Biochemist: The target is the Phycisphaerales UPF0102 protein ED559_09600, or possibly one domain of it: MLRFLAKDSSVGARGERTAARWLKKQGYRVMGRNVRVGVGEADIVCLAPDKKTIVIVEVKARIALKQDGPRPERNVGCRKQQKLRSVARSVARKLDLEDRPLRIDVVGIEFIENQRKPVVRHHPSAVSG

The starting antibody Fv, numbered sequentially along each chain, is: VH: EVQLVESGGGLVQPGGSLRLSCAASGFTISDYGMHWVRQAPGKGLEWVAYIADGFDITSYADSVKGRFTISADTSKNTAYLQMNSLRAEDTAVYYCARFGSPDIFTTNRGYWGQGTLVTVSS VL: DIQMTQSPSSLSASVGDRVTITCRASQSISDELAWYQQKPGKAPKLLIYSASSLQSGVPSRFSGSRSGTDFTLTISSLQPEDFATYYCQQYERLRLTFGQGTKVEIK

The two are predicted to dock like this:
Amino acid sequence: MLRFLAKDSSVGARGERTAARWLKKQGYRVMGRNVRVGVGEADIVCLAPDKKTIVIVEVKARIALKQDGPRPERNVGCRKQQKLRSVARSVARKLDLEDRPLRIDVVGIEFIENQRKPVVRHHPSAVSG
Amino acid sequence: EVQLVESGGGLVQPGGSLRLSCAASGFTISDYGMHWVRQAPGKGLEWVAYIADGFDITSYADSVKGRFTISADTSKNTAYLQMNSLRAEDTAVYYCARFGSPDIFTTNRGYWGQGTLVTVSS
Amino acid sequence: DIQMTQSPSSLSASVGDRVTITCRASQSISDELAWYQQKPGKAPKLLIYSASSLQSGVPSRFSGSRSGTDFTLTISSLQPEDFATYYCQQYERLRLTFGQGTKVEIK
């Protein structure tokens, strides 16, 4: 039981790599992945294309037979949102960038069976405040 | 093999200027965070400045802010520290250091140059 | 900035002694602390990162530990080459800060 709790899911890790690559294609600069701060962890930290805004990205990924089920990104609950806000502030402090705009995005990744390209949904500013 | 070589130190009068260079080999400086750290004679280590040029990030210690400028030239794979309005308390050995892996958050390597001496004296 | 309070500032010890050096952070830094060894005229050498992880090539007599914001470097059996100055350094922030150093001298 404890071994499974210590191991990241292969879907989650694959989703994070896919999201990072997709964000780079959209003009984002990936600053780090799996960034640990004292209050938690950010899946991806990046610089927005405006070269000013620091973006914390929460990645939600799943494998599906079809693109017709619940979107993986719909389940970012209130407690997770508050955690993400705390992480974002801590990342800004870590980088000495507290005067920069901060944004928290969610990226949903669906790996559809028998399809080579995943479905990617990017929700800018999905977590306010 | 990762190497960092500092140069540009010397004797300068108060109010003067110097530019230090940190020539890097074995990696591309725009992929990493680069630091300057100094050590006054007989004293401890003091962080001076940080650059992550690939992300347009710089940061400075309060003691040097407004007087020192950190920069990088990717074509020469070199980081620089421009030091203006030098004071006696800026006398130190200046080290450049690379921290981390291909992102700017990991710091488990700690590569340092040999240091270059700056003496600010009348 | 995060202050690192290191103690003692100096100590005298004999070969074979167990040596303990401590650092306290002014706020939580998680495990983002490094220990360095520095000999005169040389750049600092990384010994320990992540509070307790031994850098490659560093002898196993060196170890690090953490309790909250208190960090400890231990040399289990001091060797002649271990007489040096030791620094802790936090990297929870990219605005790095160092302890003031501990000079370990031969008794």

Structural biologist: All structures and binding effects here come from computation rather than measurement.

Biochemist: Is the predicted effect of VH D56S + VL L94V on affinity positive, negative, or null?

Structural biologist: Positive. VH 56, in CDR-H2, keeps its backbone hydrogen bond to target R100. VL 94, in CDR-L3, still pairs backbones with target K94 and rests against target L95. VL R93 gains contact with target K94, but contacts with target M31 and G32 and another hydrogen bond to K94 disappear, so the gain has no clear explanation. This variant becomes the running best.

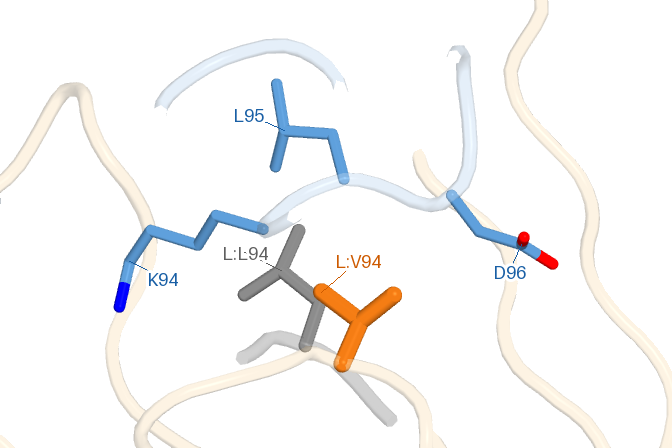
VL L94V beside target K94, L95 and D96, with the old side chain gray, the new one orange and target residues blue. Only one of the repeated predictions is pictured each time, with dashes for its possible hydrogen bonds; the discussion ignores those that don't recur across predictions.

Biochemist: Is VH F105Y + VL E32R likely to hurt the interaction?

Structural biologist: Yes, it likely does. VH 105, in CDR-H3, trades hydrophobic target V35 for polar N34. In CDR-L1, VL E32 loses its salt bridge to target K94. The arginine hydrogen-bonds to the backbone of target R36, but sits near the positive charges of both R36 and K94. Repulsion is plausible, though either swap could be responsible.

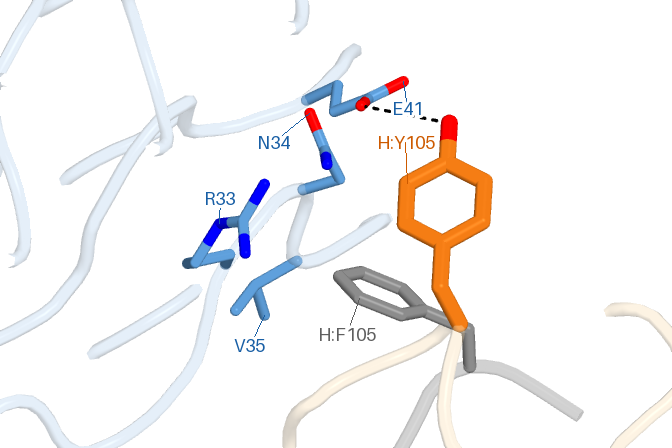
VH F105Y with target R33, N34, V35 and E41.

Biochemist: Is VH S30L + VL Y91F predicted to be harmful or helpful?

Structural biologist: Neither, apparently. VH 30, in CDR-H1, has no lasting target contact as serine or leucine, and VL 91 only grazes target K94 with or without its hydroxyl. Both seem peripheral, and the running best stands.

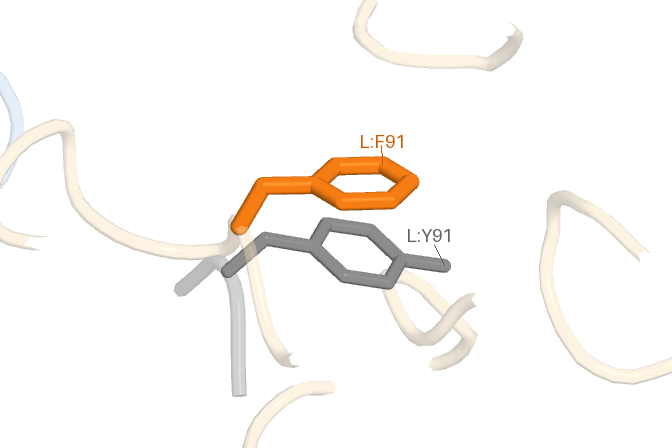
VL Y91F, with no target residue close enough to draw.

Biochemist: Estimate whether VH G54N + VH I57V + VL E92D improves, impairs, or maintains binding.

Structural biologist: It likely impairs it severely. In the running best, VH G54 brushes target R29, VH I57 lies against target L97, and the VL E92 backbone hydrogen-bonds to target K94. The variant has no reliably predicted arrangement on the target, so I can't trace the damage to any swap.

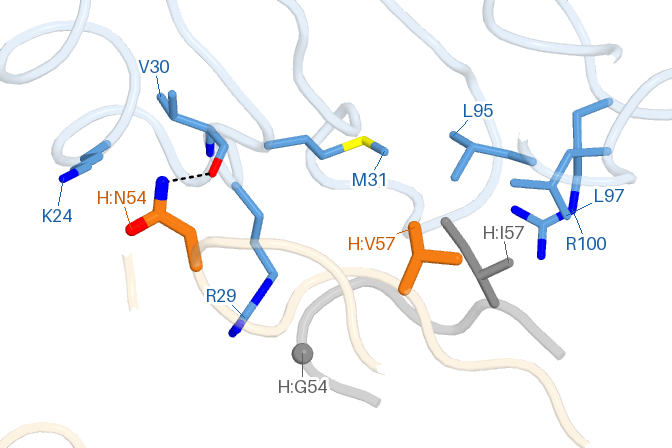
VH I57V and G54N with target residues including R29, M31, L95 and L97.

Biochemist: What effect is expected from VH G54Y + VH S56A + VL V94E?

Structural biologist: A strongly negative one. VH Y54 adds packing and a backbone hydrogen bond to target R29, while the other two positions keep their contacts, so those don't explain the drop. One possibility is that charged VL E94 is poorly suited to lying against hydrophobic target L95.

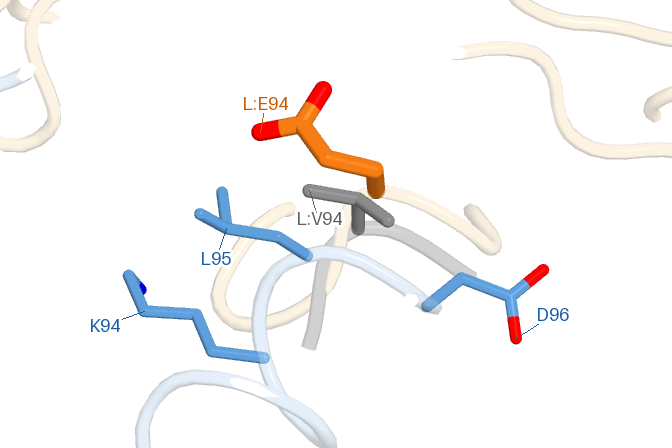
VL V94E beside target K94, L95 and D96.

Biochemist: Could you tell me whether VH S59Y + VH F105H is likely to weaken binding?

Structural biologist: Yes, it probably weakens it, and the antibody docks differently. VH S59, in CDR-H2, hydrogen-bonds to target D96, whereas tyrosine turns to target L95, touching it and bonding to its backbone. VH H105 gives up target V35 and only skims S10 and A13. Extra bulk at the first position or extra polarity at the second might unsettle the fit.

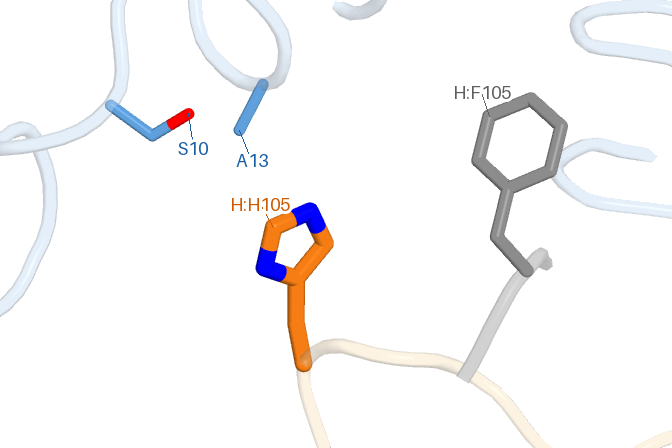
VH F105H near target S10 and A13, with the old binder laid onto the new pose.

Biochemist: Does VH G54P + VH F55H + VH I57T look harmful or helpful?

Structural biologist: Very harmful, by the prediction. VH F55 covers target strand residues R29, V30 and M31, but histidine makes only glancing contact with R29 and K51. VH P54 makes no lasting contact, while VH T57 keeps target L97 and adds M31. VH D53 gains a salt bridge to target R29, which apparently can't offset the lost aromatic packing or any loop strain from proline.

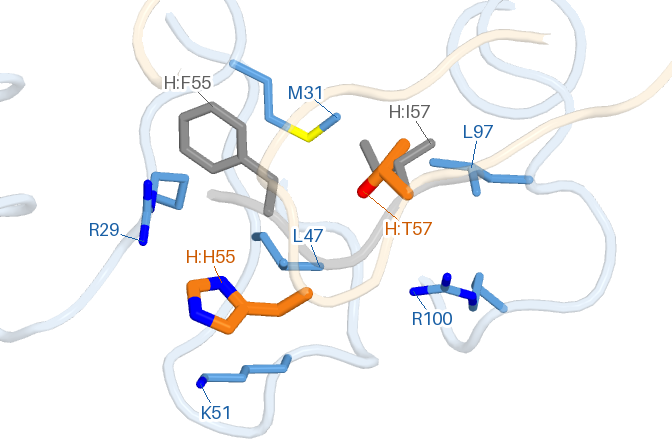
VH F55H and I57T near target R29, M31, K51 and L97, with the old binder laid onto the new pose.

Biochemist: Would you expect VH I57Q + VH P102F + VL R95Y to improve, impair, or maintain binding?

Structural biologist: To impair it badly. VL R95, in CDR-L3, forms a salt bridge with target D96, and tyrosine leaves the target altogether. VH Q57 keeps target L97 and bonds to the D96 backbone, while VH 102 makes no lasting contact either way. The pose shifts: VH F55 slides from target R29 and V30 toward L47 and I54, and VH S56 releases target R100. The missing charge pair may contribute.

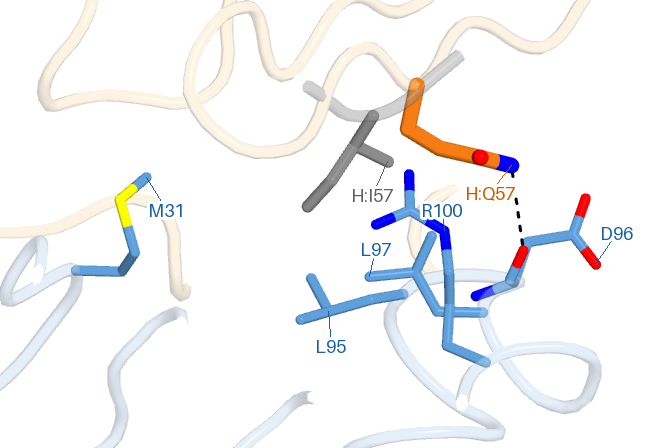
VH I57Q with target M31, L95, D96, L97 and R100.

Biochemist: Is the computed effect of VH A52Y + VH G54Y + VH F99L positive, negative, or null?

Structural biologist: Positive, making this the running best. Where glycine only brushes target R29, VH Y54 packs against it and makes a backbone hydrogen bond. Aromatic rings often sit well against arginine. VH 52 and 99 have no lasting target contact before or after, but could help shape the loops. The earlier loss with G54Y may therefore reflect its companion swaps.

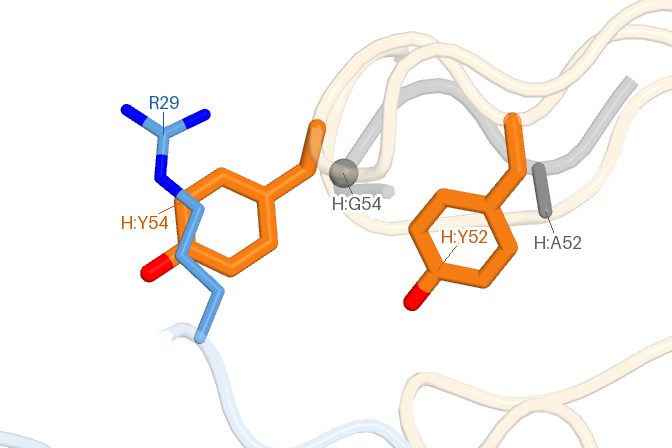
VH G54Y and A52Y with target R29.

Biochemist: Is VH Y54P + VH F55L + VH I104Y likely to hurt?

Structural biologist: Yes, probably a great deal. VH P54 retains just a glancing contact with target R29, and VH L55 exchanges target V30 for L47. In CDR-H3, VH I104 touches target M31 and L95, but tyrosine keeps only L95, and neighboring VH F105 loses target G32 and V45. Packing seems to erode in both loops.

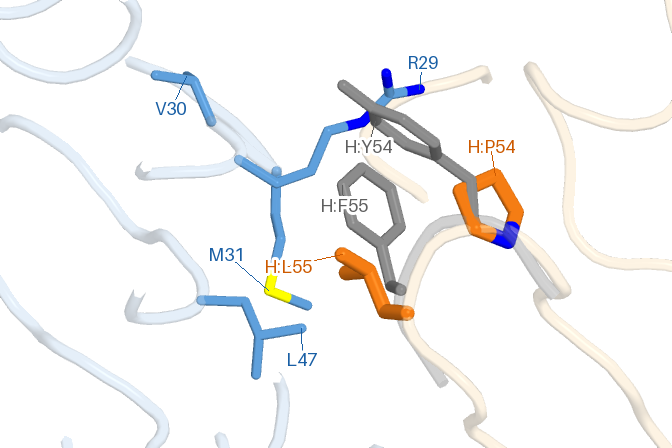
VH F55L and Y54P with target R29, V30, M31 and L47.

Biochemist: Is VH G100L + VH D103N harmful or helpful in the model?

Structural biologist: Helpful, apparently, so both swaps join the running best. VH D103 only skims target M31 and G32, whereas asparagine, whose amide can donate hydrogen bonds, binds the backbone of target R36. VH 100 makes no lasting contact either way. The packing also rearranges: VH I104 leaves target M31 and gains V35 and V91, VH F105 gives up target G32 and V35, and VH I57 reaches target L95. A better-seated CDR-H3 may explain the gain, though neither swap can be credited alone.

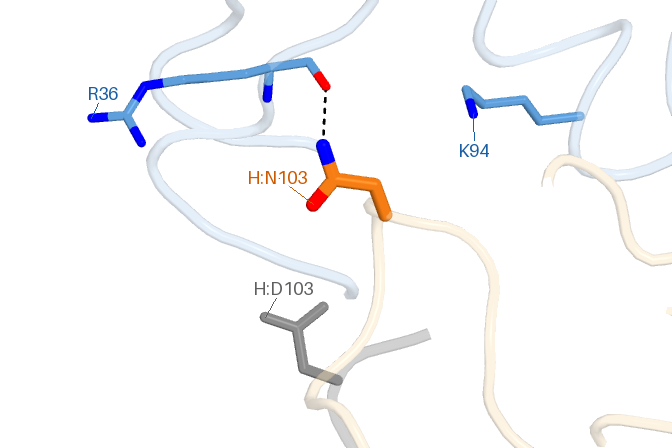
VH D103N near target R36 and K94, with the old binder laid onto the new pose.

Biochemist: What's your estimate for binding with VH S59Y + VL R93Y?

Structural biologist: Likely much impaired. The swaps remove the serine bonded to target D96 and the arginine lying against target R93 and K94. Removing a like charge might seem attractive, but the prediction settles on no dependable pose, leaving the cause open. Both variants carrying VH S59Y fare poorly.

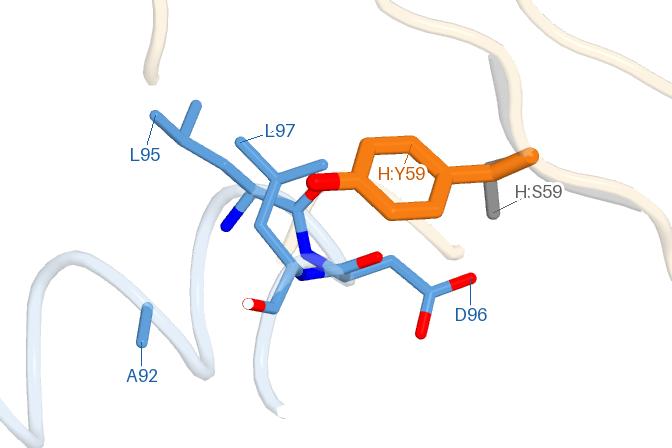
VH S59Y near target A92, L95, D96 and L97, with the variant laid onto the earlier design's pose.

Biochemist: Which way is affinity predicted to move with VH Y54F + VH N103E + VH I104M?

Structural biologist: Down. VH F54 preserves the contacts with target R29, but VH E103 loses the bond to the R36 backbone. VH I104 nestles among target V35, V45, V91, K94 and L95, while flexible methionine reaches only V35 and L95. VH I57 also loses target L95. The CDR-H3 swaps seem the likelier cause.

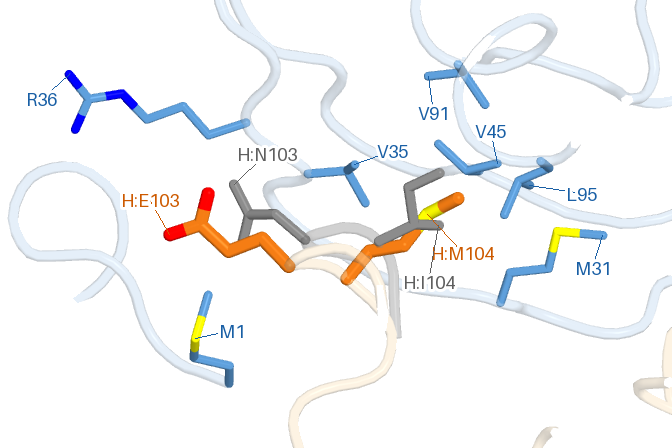
VH I104M and N103E with target residues including V35, R36, V45, V91 and L95.

Biochemist: Would VH Y54D + VL V94L be expected to hurt the interaction?

Structural biologist: Yes, substantially. VH D54 keeps the backbone bond to target R29 and swaps ring packing for a salt bridge. VL L94, the starting residue, has the same contacts as valine. Meanwhile VH I57 loses target L95, and VL E92 stops packing against target K94. An exposed charge pair may be worth less than the ring, though reverting VL 94 could also matter.

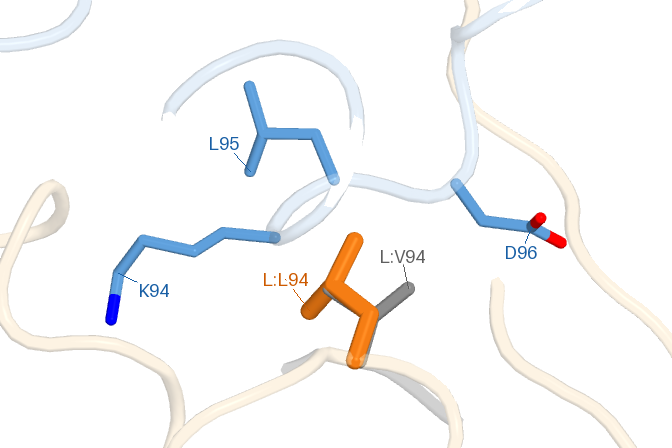
VL V94L beside target K94, L95 and D96.

Biochemist: Does the prediction make VH S59N + VH I104T harmful or helpful?

Structural biologist: Very harmful. VH N59 still bonds to target D96, but smaller, more polar VH T104 keeps only target V35 from isoleucine's pocket. The VH N103 bond to target R36, the VL E92 backbone bond to target K94 and the VH I57 contact with target L95 also vanish. An underfilled pocket may loosen the surrounding interface.

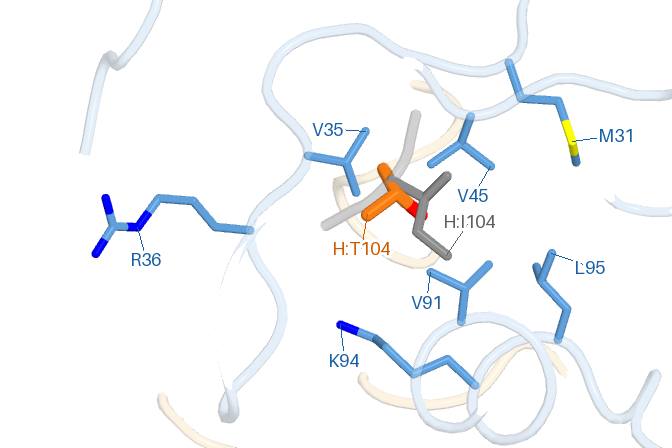
VH I104T with target residues including V35, V45, V91, K94 and L95.

Biochemist: Estimate whether VH I104Y + VL R95N improves, impairs, or maintains binding.

Structural biologist: It likely impairs it greatly. Neither new residue holds on to the target, so both isoleucine's packing and the salt bridge to target D96 go. VH N103 loses target R36, and VH I57 loses target L95. Tyrosine may be too bulky for the pocket, and asparagine lacks arginine's reach and charge.

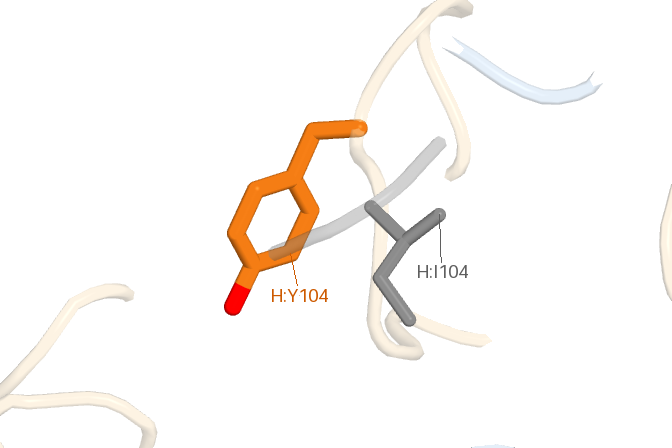
VH I104Y, with the old binder laid onto the new pose and no target residue close enough to draw.

Biochemist: Which design comes out best overall?

Structural biologist: The one carrying VH A52Y + G54Y + D56S + F99L + G100L + D103N and VL L94V. It is predicted to bind far better than the start, with a confidently modelled interface: VH: EVQLVESGGGLVQPGGSLRLSCAASGFTISDYGMHWVRQAPGKGLEWVAYIYDYFSITSYADSVKGRFTISADTSKNTAYLQMNSLRAEDTAVYYCARLLSPNIFTTNRGYWGQGTLVTVSS VL: DIQMTQSPSSLSASVGDRVTITCRASQSISDELAWYQQKPGKAPKLLIYSASSLQSGVPSRFSGSRSGTDFTLTISSLQPEDFATYYCQQYERVRLTFGQGTKVEIK

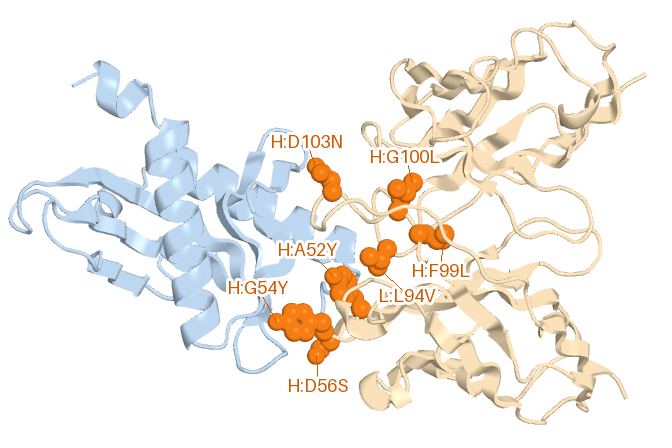
The final complex, with the target pale blue, the binder pale orange and side chains that differ from the start as orange spheres.

Biochemist: What does this target want from a binder?

Structural biologist: The predictions favor hydrophobic packing bordered by polar anchors, though swaps made in groups leave each preference an inference. Isoleucine at VH 104 fills the pocket around target V35, V45, V91 and L95, supported by VH F105 and I57. Aromatic VH Y54 and F55 cover the target strand from R29 to M31, and the VH N103 amide reaches the target R36 backbone.

Target K94 is paired with acidic VL E32 and E92 and the backbone of compact, nonpolar VL V94. Target D96 is met by small, polar VH S59 and positive VL R95.

The predictions argue against proline or aspartate at VH 54, tyrosine at VH 59, and tyrosine, threonine or methionine at VH 104. They also disfavor making VH 55, 57 or 105 more polar, reversing the charge at VL 32, or giving up the arginine at VL 95.